A nanobody against a YdhG-like domain-containing protein

The binder covered a patch of strands and loops on its target, a YdhG-like domain-containing protein from Pseudomonadota, where tryptophans and small residues lay among arginines. All structures and outcomes here were computed, not measured, and real binding may differ.

Target sequence: MTTTDPRVDAYIANAAPFARPLLERLRRDVHAACSHIDESIRWGRPVFMHQGRLIAGMAAFKQHASFGYWRASEVTGAARNDGMGQFGRLRTLDDLPPAKDIAEQVRRAVTLVDSDAPRPARPRTPRPALEMPEVMRSALAAHPAAKATFDGFPPSQRRDYVEWIVEAKREDTRDRRLAQALEWLAEGKPRHWKHMPR

Starting nanobody: QVQLVESGGGLVQAGGSLRLSCAASGRTIRNDPVGWFRQAPGKERDIVAAIIPFIGSIYYADSVKGRFTISRDNAKNTVYLQMNSLKPEDTAVYYCNAEIQLPGQSRPIESWGQGTQVTVSS

A model of the two together, with the target as the first chain:
Amino acid sequence: MTTTDPRVDAYIANAAPFARPLLERLRRDVHAACSHIDESIRWGRPVFMHQGRLIAGMAAFKQHASFGYWRASEVTGAARNDGMGQFGRLRTLDDLPPAKDIAEQVRRAVTLVDSDAPRPARPRTPRPALEMPEVMRSALAAHPAAKATFDGFPPSQRRDYVEWIVEAKREDTRDRRLAQALEWLAEGKPRHWKHMPR
Amino acid sequence: QVQLVESGGGLVQAGGSLRLSCAASGRTIRNDPVGWFRQAPGKERDIVAAIIPFIGSIYYADSVKGRFTISRDNAKNTVYLQMNSLKPEDTAVYYCNAEIQLPGQSRPIESWGQGTQVTVSS
């Protein structure tokens, strides 16, 4: 329904059999709550992102699964802010709250991200993919570290770089932006890293 | 601002052990994801292990499972990587990385240490 990541598919498929329905349910409920959720793998675990920022993550272990919000205290209230997985150790579907509770929490997490953004009158519907310019494709192919970083970003963060290059009106500006992008990518940085929390 | 400083690297014989430390300063990293990455000569930087507090998860790459242990001492604001049964293939520069959540803001600050060299001889 929304953007999914094949690496998350693989993570779930490789999880212990008891955990697969738990992870699938959590994944479905997160996407059902908001159409603008991207997926990625961070620190070896599935994470859910909105506007390039973490909102939640999940994992499967030998005897339980877990799910948690990045900003748990603000999503669930101060009385339940303990830094553990939001729903405790998950072993069966009965351990999960109703889908409506997850939807409310996810929407609150999304709202927190939206309220911190300085300028996002962006549509909630996915924007059409920007075509990567050939000069950018060639430059990434010539810089394997930068390419690996770029390919590992969520689609929205990849789009941020492509958009920056495409928006240059002059070729010299484009070339300077591309050189800078390669440097930041080699350092593991998303396009807007300077505007991330200070 | 958050600064990460790795220490504990060195030269060790195969089969030996080292304990790496990643000391954070500037703010507490108790609730932030922290990972150890390594980069061997001529290779890309790869994840080794991570603590992801908000989902209660610890991650290990397959190549180090059973040999390496990541842990955290919140009182010292420090994350450790205990490396046992070291192999020459573990030779690399090891980097600490954290995603720092600031109060009242949803945008994390990504911080990397300068790296510490681990060399495992046969």
């Amino acid at each position: 329904m929304t953007t999914t990541d094949p690496r998350v598919d693989a993570y779930i498929a490789n999880a212990a059999p008891f955990a697969r329905p738990l992870l699938e349910r959590l994944r479905r409920d997160v996407h059902a709550a908001c159409s603008h959720i991207d997926e990625s793998i961070r620190w070896g675990r599935p994470v859910f992102m909105h506007q390039g920022r973490l909102i939640a993550g999940m994992a499967a272990f030998k005897q339980h699964a877990s799910f948690g919000y990045w900003r748990a205290s603000e999503v669930t209230g101060a009385a339940r802010n303990d830094g553990m997985g939001q729903f405790g150790r998950l072993r069966t579907l009965d351990d999960l709250p109703p889908a409506k509770d997850i939807a409310e929490q996810v929407r609150r997490a999304v709202t927190l991200v939206d309220s911190d953004a300085p300028r996002p009158a962006r549509p909630r519907t996915p924007r059409p993919a920007l075509e990567m310019p050939e000069v950018m494709r060639s430059a990434l192919a010539a810089h394997p570290a930068a390419k690996a970083t770029f390919d590992g970003f969520p689609p929205s963060q990849r789009r941020d770089y492509v958009e920056w290059i495409v928006e240059a009106k002059r070729e010299d500006t484009r070339d300077r932006r591309l050189a800078q992008a390669l440097e930041w990518l080699a350092e593991g940085k998303p396009r807007h890293w300077k505007h991330m929390p200070r | 601002q958050v600064q990460l400083v790795e220490s504990g690297g060195g030269l060790v014989q195969a089969g030996g052990s080292l304990r790496l430390s990643c000391a954070a300063s500037g703010r507490t990293i108790r609730n932030d994801p922290v990972g150890w990455f390594r980069q061997a000569p001529g290779k890309e930087r790869d994840i080794v292990a991570a603590i992801i507090p908000f989902i209660g998860s610890i991650y290990y790459a397959d190549s180090v499972k059973g040999r390496f242990t990541i842990s955290r001492d919140n009182a010292k604001n420090t994350v450790y990587l205990q490396m046992n049964s070291l192999k020459p293939e573990d030779t690399a520069v090891y980097y600490c990385n954290a995603e720092i959540q600031l109060p009242g803001q949803s945008r994390p600050i990504e911080s990397w240490g300068q790296g510490t060299q681990v060399t495992v001889s046969s």

Numbering runs sequentially along each chain, not by an antibody scheme. The binder's CDR2 loop lay over target Trp43, Arg45 and neighbouring strands, while CDR3 reached target Arg42, Arg53 and Trp70. Every swap was made in the binder, and each mutant was built from and compared with the working design, the best so far.

1. The swap p.Ala50Tyr enlarged a CDR2 residue resting against target Trp43. Predicted affinity increased, and this became the working design. Tyr50 kept that contact, and the pose shifted to bring binder Ser106 against target Arg53 and Trp70, which may have contributed.

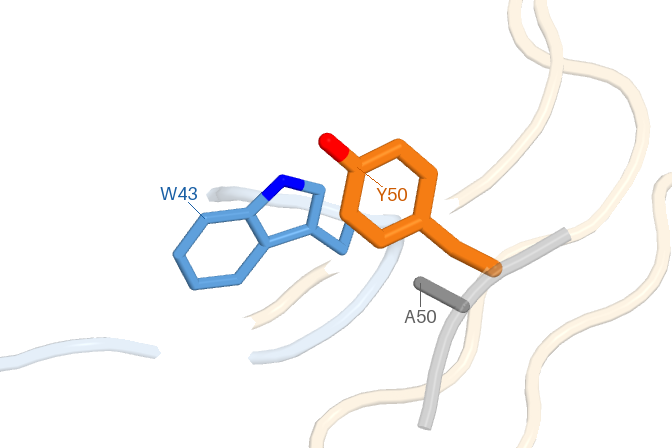
The swap p.Ala50Tyr beside target Trp43, with the old side chain gray, the new one orange and target residues blue. In every panel, a dashed line is a polar contact in that particular model; the text counts only contacts that most of the models share.

2. This mutant combined p.Ile55Ser and p.Gly104Glu. In CDR2, Ile55 had touched target Arg45, Gly57 and Met58; in CDR3, the Gly104 backbone had hydrogen-bonded to target Arg71. Computed binding went down sharply. No reliable pose emerged, and either lost nonpolar packing or reduced loop flexibility could have been responsible.

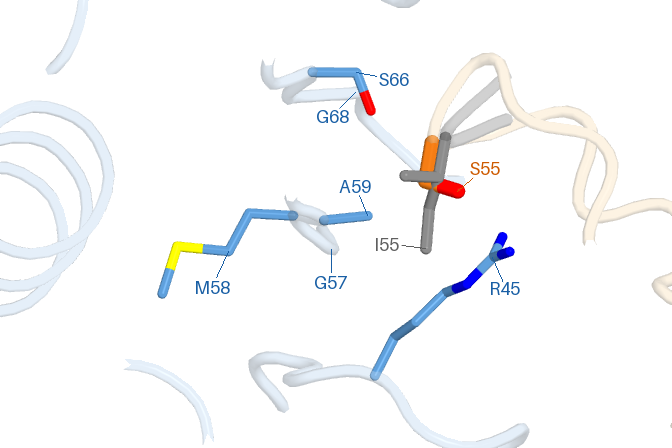
The swap p.Ile55Ser near target Arg45, Gly57 and Met58.

3. The swaps p.Phe54Tyr and p.Arg107Ser altered a CDR2 ring nestled among target Trp43, Ala56, Tyr69 and Trp70, and a CDR3 arginine beside target Arg53. The calculation strongly disfavored the pair and could not place the binder with confidence. An added hydroxyl may have suited that largely nonpolar pocket poorly.

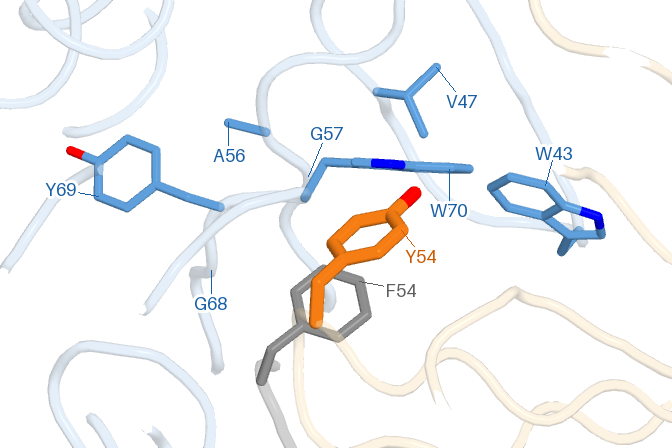
The swap p.Phe54Tyr among target Trp43, Ala56, Tyr69 and Trp70.

4. Alone, p.Gly104Pro replaced the glycine whose backbone bonded to target Arg71. The mutant was a far poorer predicted binder. Pro104 only grazed target Asp116 and Pro118, and binder Ser106 lost target Arg53, Trp70 and Arg71. Proline's restricted backbone probably reshaped the loop.

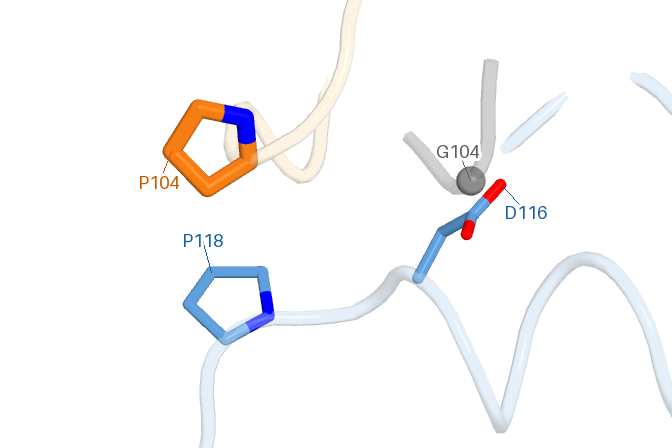
An overlay of p.Gly104Pro near target Asp116 and Pro118.

5. In p.Ser57Glu with p.Arg107Gln, the CDR2 serine had hydrogen-bonded to target Arg45 and touched target Phe61, while the arginine had adjoined target Arg53. Predicted affinity decreased greatly. Although both swaps seemed to complement the target's positive charges, no dependable pose was available to explain the loss.

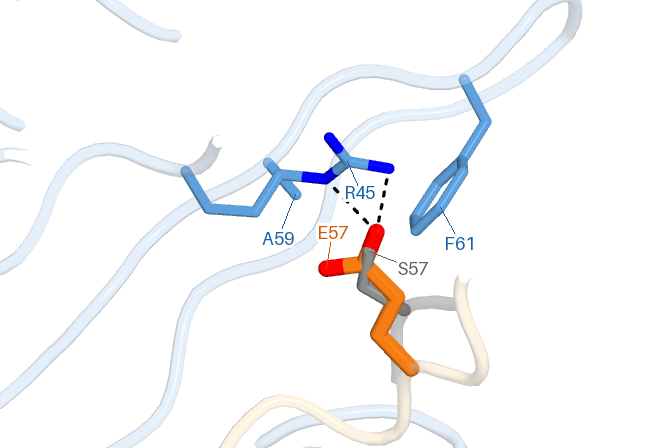
The swap p.Ser57Glu beside target Arg45 and Phe61.

6. The swap p.Pro108Glu replaced a CDR3 proline lying against target Trp70. Computed binding went down. Glu108 kept that contact and hydrogen-bonded to the backbone of target Leu54, but binder Phe54 left target Trp43, and binder Ser106 left target Arg53 and Trp70. The rearrangement apparently cost more than the new bonds repaid.

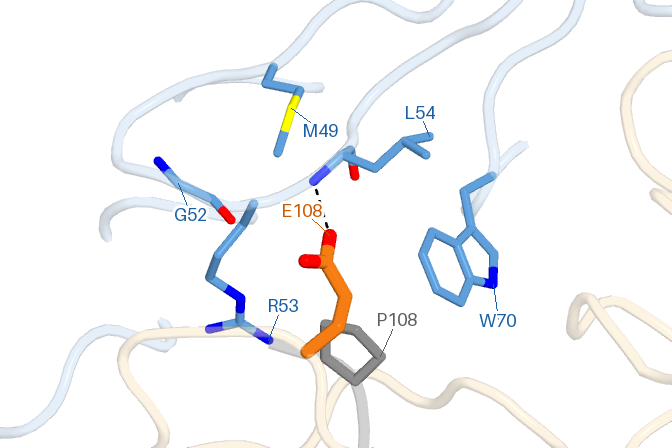
The swap p.Pro108Glu near target Leu54 and Trp70.

7. Together, p.Ser57Asp and p.Gly104His changed the hydrogen-bond partners of target Arg45 and Arg71, respectively. They were predicted to destabilize the complex severely. Asp57 formed a salt bridge with target Arg45, but the backbone of binder Ile58 lost its bond to that arginine, and His104 found no steady partner. Disturbed backbone contacts may have outweighed the charge pairing.

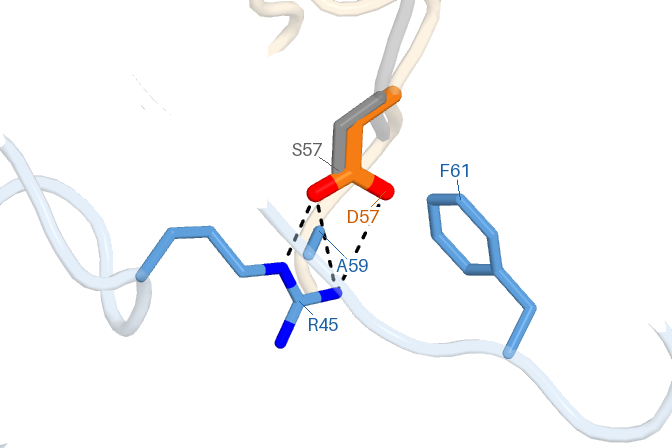
The swap p.Ser57Asp beside target Arg45 and Phe61.

8. The swap p.Phe54Thr removed the ring from target Trp43 and Trp70, while p.Ile109Val shortened a CDR3 residue lacking steady contact. The result was a much poorer predicted binder with an uncertain pose. Threonine was plausibly too small and polar to replace the ring, though its effect was not isolated.

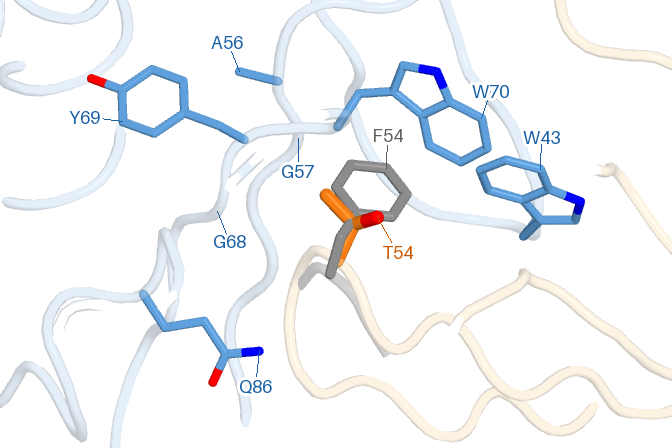
An overlay of p.Phe54Thr among target Trp43, Tyr69 and Trp70.

9. This mutant carried p.Tyr59Gly and p.Glu110Tyr. Tyr59 in CDR2 had covered target Trp43, Gly44 and Arg45, whereas Glu110 in CDR3 had no regular partner. Predicted affinity fell steeply. Gly59 made no lasting contact and Tyr110 merely brushed target Arg42, suggesting that the lost aromatic packing went uncompensated.

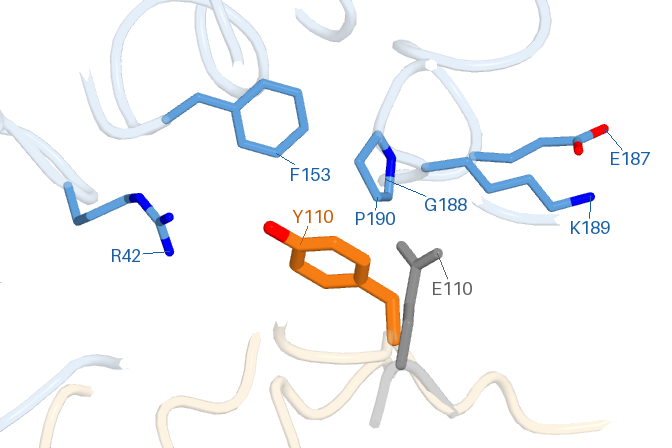
An overlay of p.Glu110Tyr near target Arg42.

10. The swaps p.Gly56Leu and p.Ile109Asp changed a CDR2 glycine that skimmed target Phe61 and an isoleucine without steady contact. The calculation disfavored them. Leu56 reached target Met84 and Gly85, and Asp109 stayed unengaged. Binder Ser106 lost target Arg53, Trp70 and Arg71 as the pose moved, perhaps outweighing the added packing.

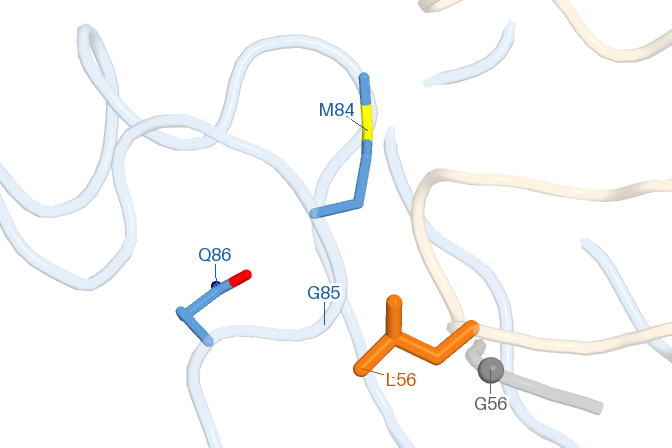
The swap p.Gly56Leu beside target Met84 and Gly85.

11. With p.Phe54Leu and p.Arg107Tyr, the ring against target Trp43 and Trp70 and the charge beside target Arg53 were both replaced. Computed binding dropped heavily, leaving no trustworthy pose. Leucine may have been a poor substitute for a flat ring, but the second swap could also have mattered.

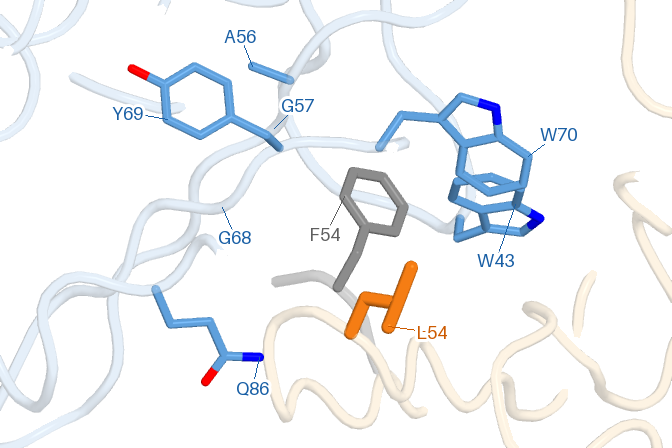
An overlay of p.Phe54Leu among target Trp43, Tyr69 and Trp70.

12. The swap p.Asp32Ser changed a CDR1 residue with no steady contact, while p.Tyr50Ala restored the original residue against target Trp43. This better predicted binder became the working design. Ala50 still touched the tryptophan and Ser32 remained unengaged, so these contacts did not explain the gain. Only p.Asp32Ser now differed from the start, and it may have acted indirectly through the shifted pose.

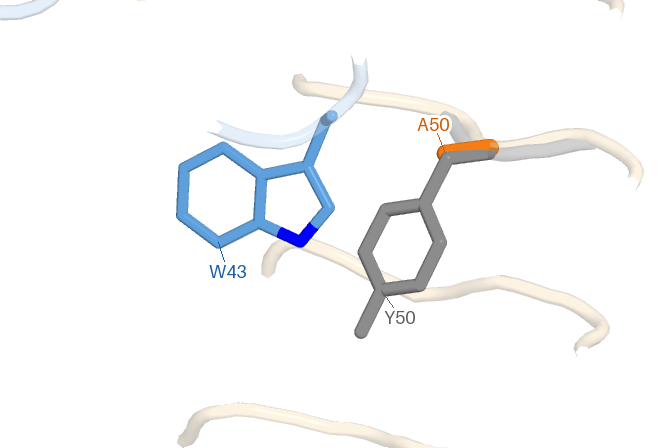
An overlay of p.Tyr50Ala beside target Trp43.

13. The pair p.Ile55Ser and p.Gly104Asp replaced the isoleucine against target Arg45, Gly57 and Met58, and a glycine now lightly touching target Arg71, Glu74 and Asp116. Predicted affinity decreased sharply, and the pose was unresolved. Lost packing or repulsion from the target's nearby acids could have contributed.

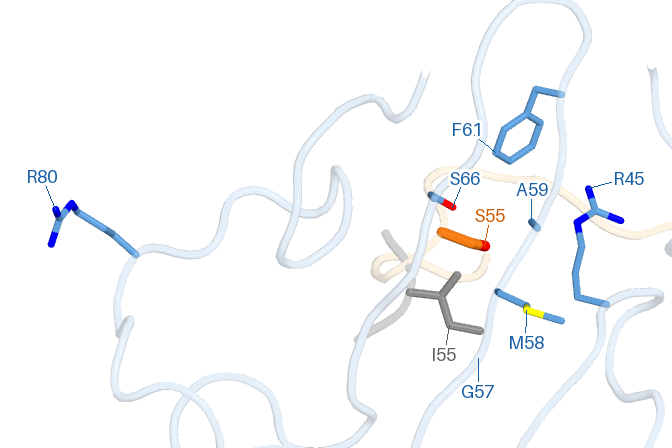
The swap p.Ile55Ser near target Arg45, Gly57 and Met58.

14. In CDR3, p.Ser106Gly accompanied p.Arg107Glu. Both old residues had touched target Arg53, and the serine had also met target Val113 and hydrogen-bonded to target Arg71 and Asp116. The mutant was heavily disfavored by the calculation. Glu107 paired with target Arg119, but Gly106 kept only glancing contacts, so the serine's network was probably missed.

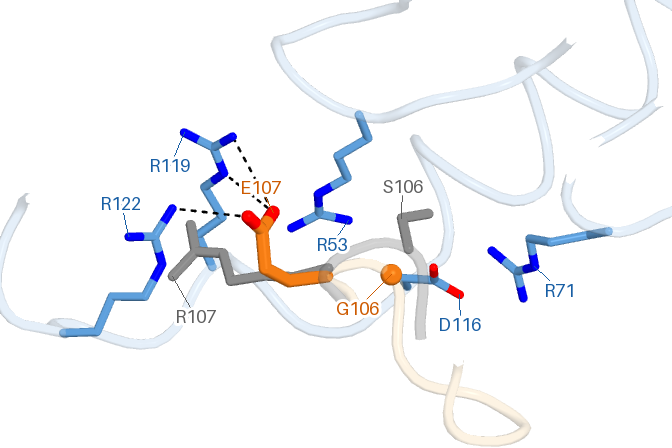
An overlay of p.Ser106Gly and p.Arg107Glu near target Arg53, Arg71, Asp116 and Arg119.

15. Here p.Arg27Met, at a CDR1 position without steady contact, joined p.Phe54Tyr, at the ring against target Trp43 and Trp70. Computed binding went far down, and no pose was convincing. Both mutants bearing Tyr54 had now fared alike, implicating the hydroxyl without isolating it.

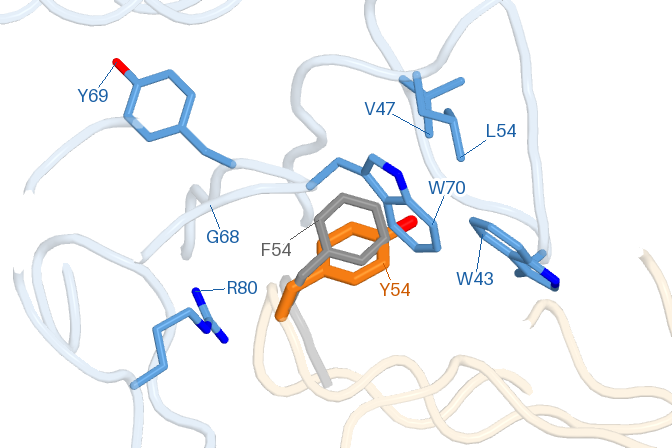
An overlay of p.Phe54Tyr among target Trp43, Tyr69 and Trp70.

16. The swaps p.Gly56Tyr and p.Ser57Ala changed a glycine loosely adjoining target Gly83, Met84 and Gly85, and the serine bonded to target Arg45. Predicted affinity was essentially unchanged, and the working design stayed. Tyr56 settled against that stretch, while Ala57 kept target Phe61 but lost the hydrogen bond. Gain and loss may have cancelled.

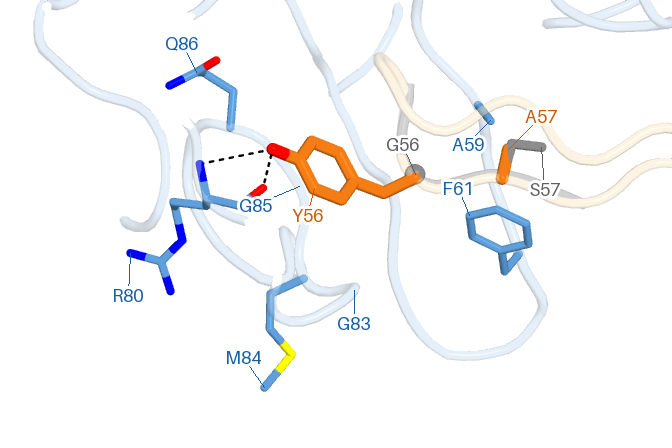
An overlay of p.Gly56Tyr and p.Ser57Ala near target Phe61, Met84 and Gly85.

17. This mutant paired p.Arg30Ser with p.Glu99Leu. Arg30 in CDR1 had no steady partner; Glu99 in CDR3 had touched target Trp43 and formed a salt bridge with target Arg42. The swaps were predicted to stabilize the complex and entered the working design. Ser30 stayed unengaged, while Leu99 lay against target Trp43 and Trp70. A nonpolar side chain plausibly suited those rings better, although neither swap was tested alone.

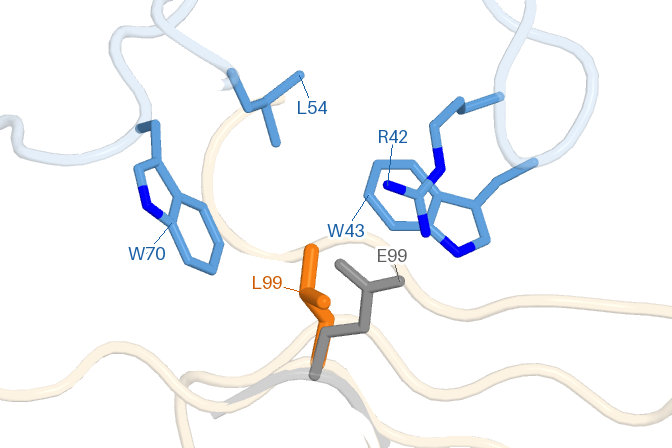
The swap p.Glu99Leu near target Arg42, Trp43 and Trp70.

18. The single swap p.Ile55Ala trimmed a residue that rested on target Gly57 and Met58 and bonded through its backbone to target Ser66. It gave a far poorer predicted binder with no reliable pose. As the serine mutants had suggested, nonpolar bulk here probably helped seat CDR2.

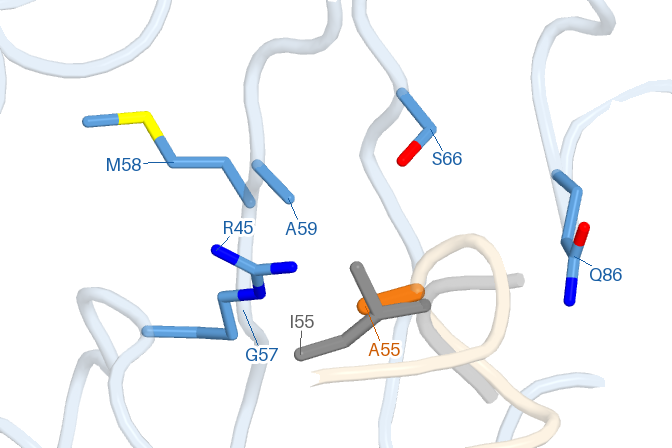
An overlay of p.Ile55Ala near target Gly57, Met58 and Ser66.

The best design was mutant 17, a far better predicted binder than the start, carrying p.Arg30Ser, p.Asp32Ser and p.Glu99Leu.

Final nanobody: QVQLVESGGGLVQAGGSLRLSCAASGRTISNSPVGWFRQAPGKERDIVAAIIPFIGSIYYADSVKGRFTISRDNAKNTVYLQMNSLKPEDTAVYYCNALIQLPGQSRPIESWGQGTQVTVSS

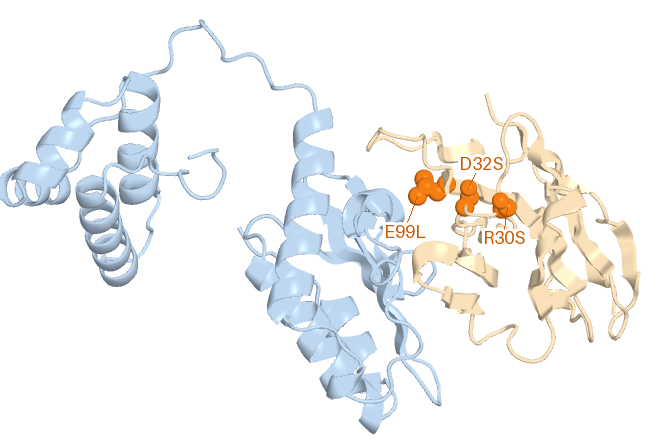
The final complex, with the target pale blue, the binder pale orange and side chains differing from the start as orange spheres.

The predictions favored a nonpolar cover for target Trp43 and Trp70, supplied by binder Pro33, Ile47, Ala50, Ile52, Phe54, Tyr59 and Leu99. They also favored a bulky hydrophobic residue at binder position 55, against the target's strands. Polar contacts bordered this core: binder Ser57 and the Ile58 backbone met target Arg45, binder Ser106 met target Arg71, Leu112 and Asp116, and binder Glu110 paired with target Arg42. Serine was preferred to aspartate at binder position 32 despite making no steady contact.

The clearest changes to avoid in the binder were shrinking Ile55, putting proline at 104 and replacing Pro108 with glutamate. Paired swaps also argued, less directly, for keeping phenylalanine at 54, tyrosine at 59, glycine at 104 and serine at 106. Despite the target's arginines, no mutant that added an acid or removed binder Arg107 improved computed binding.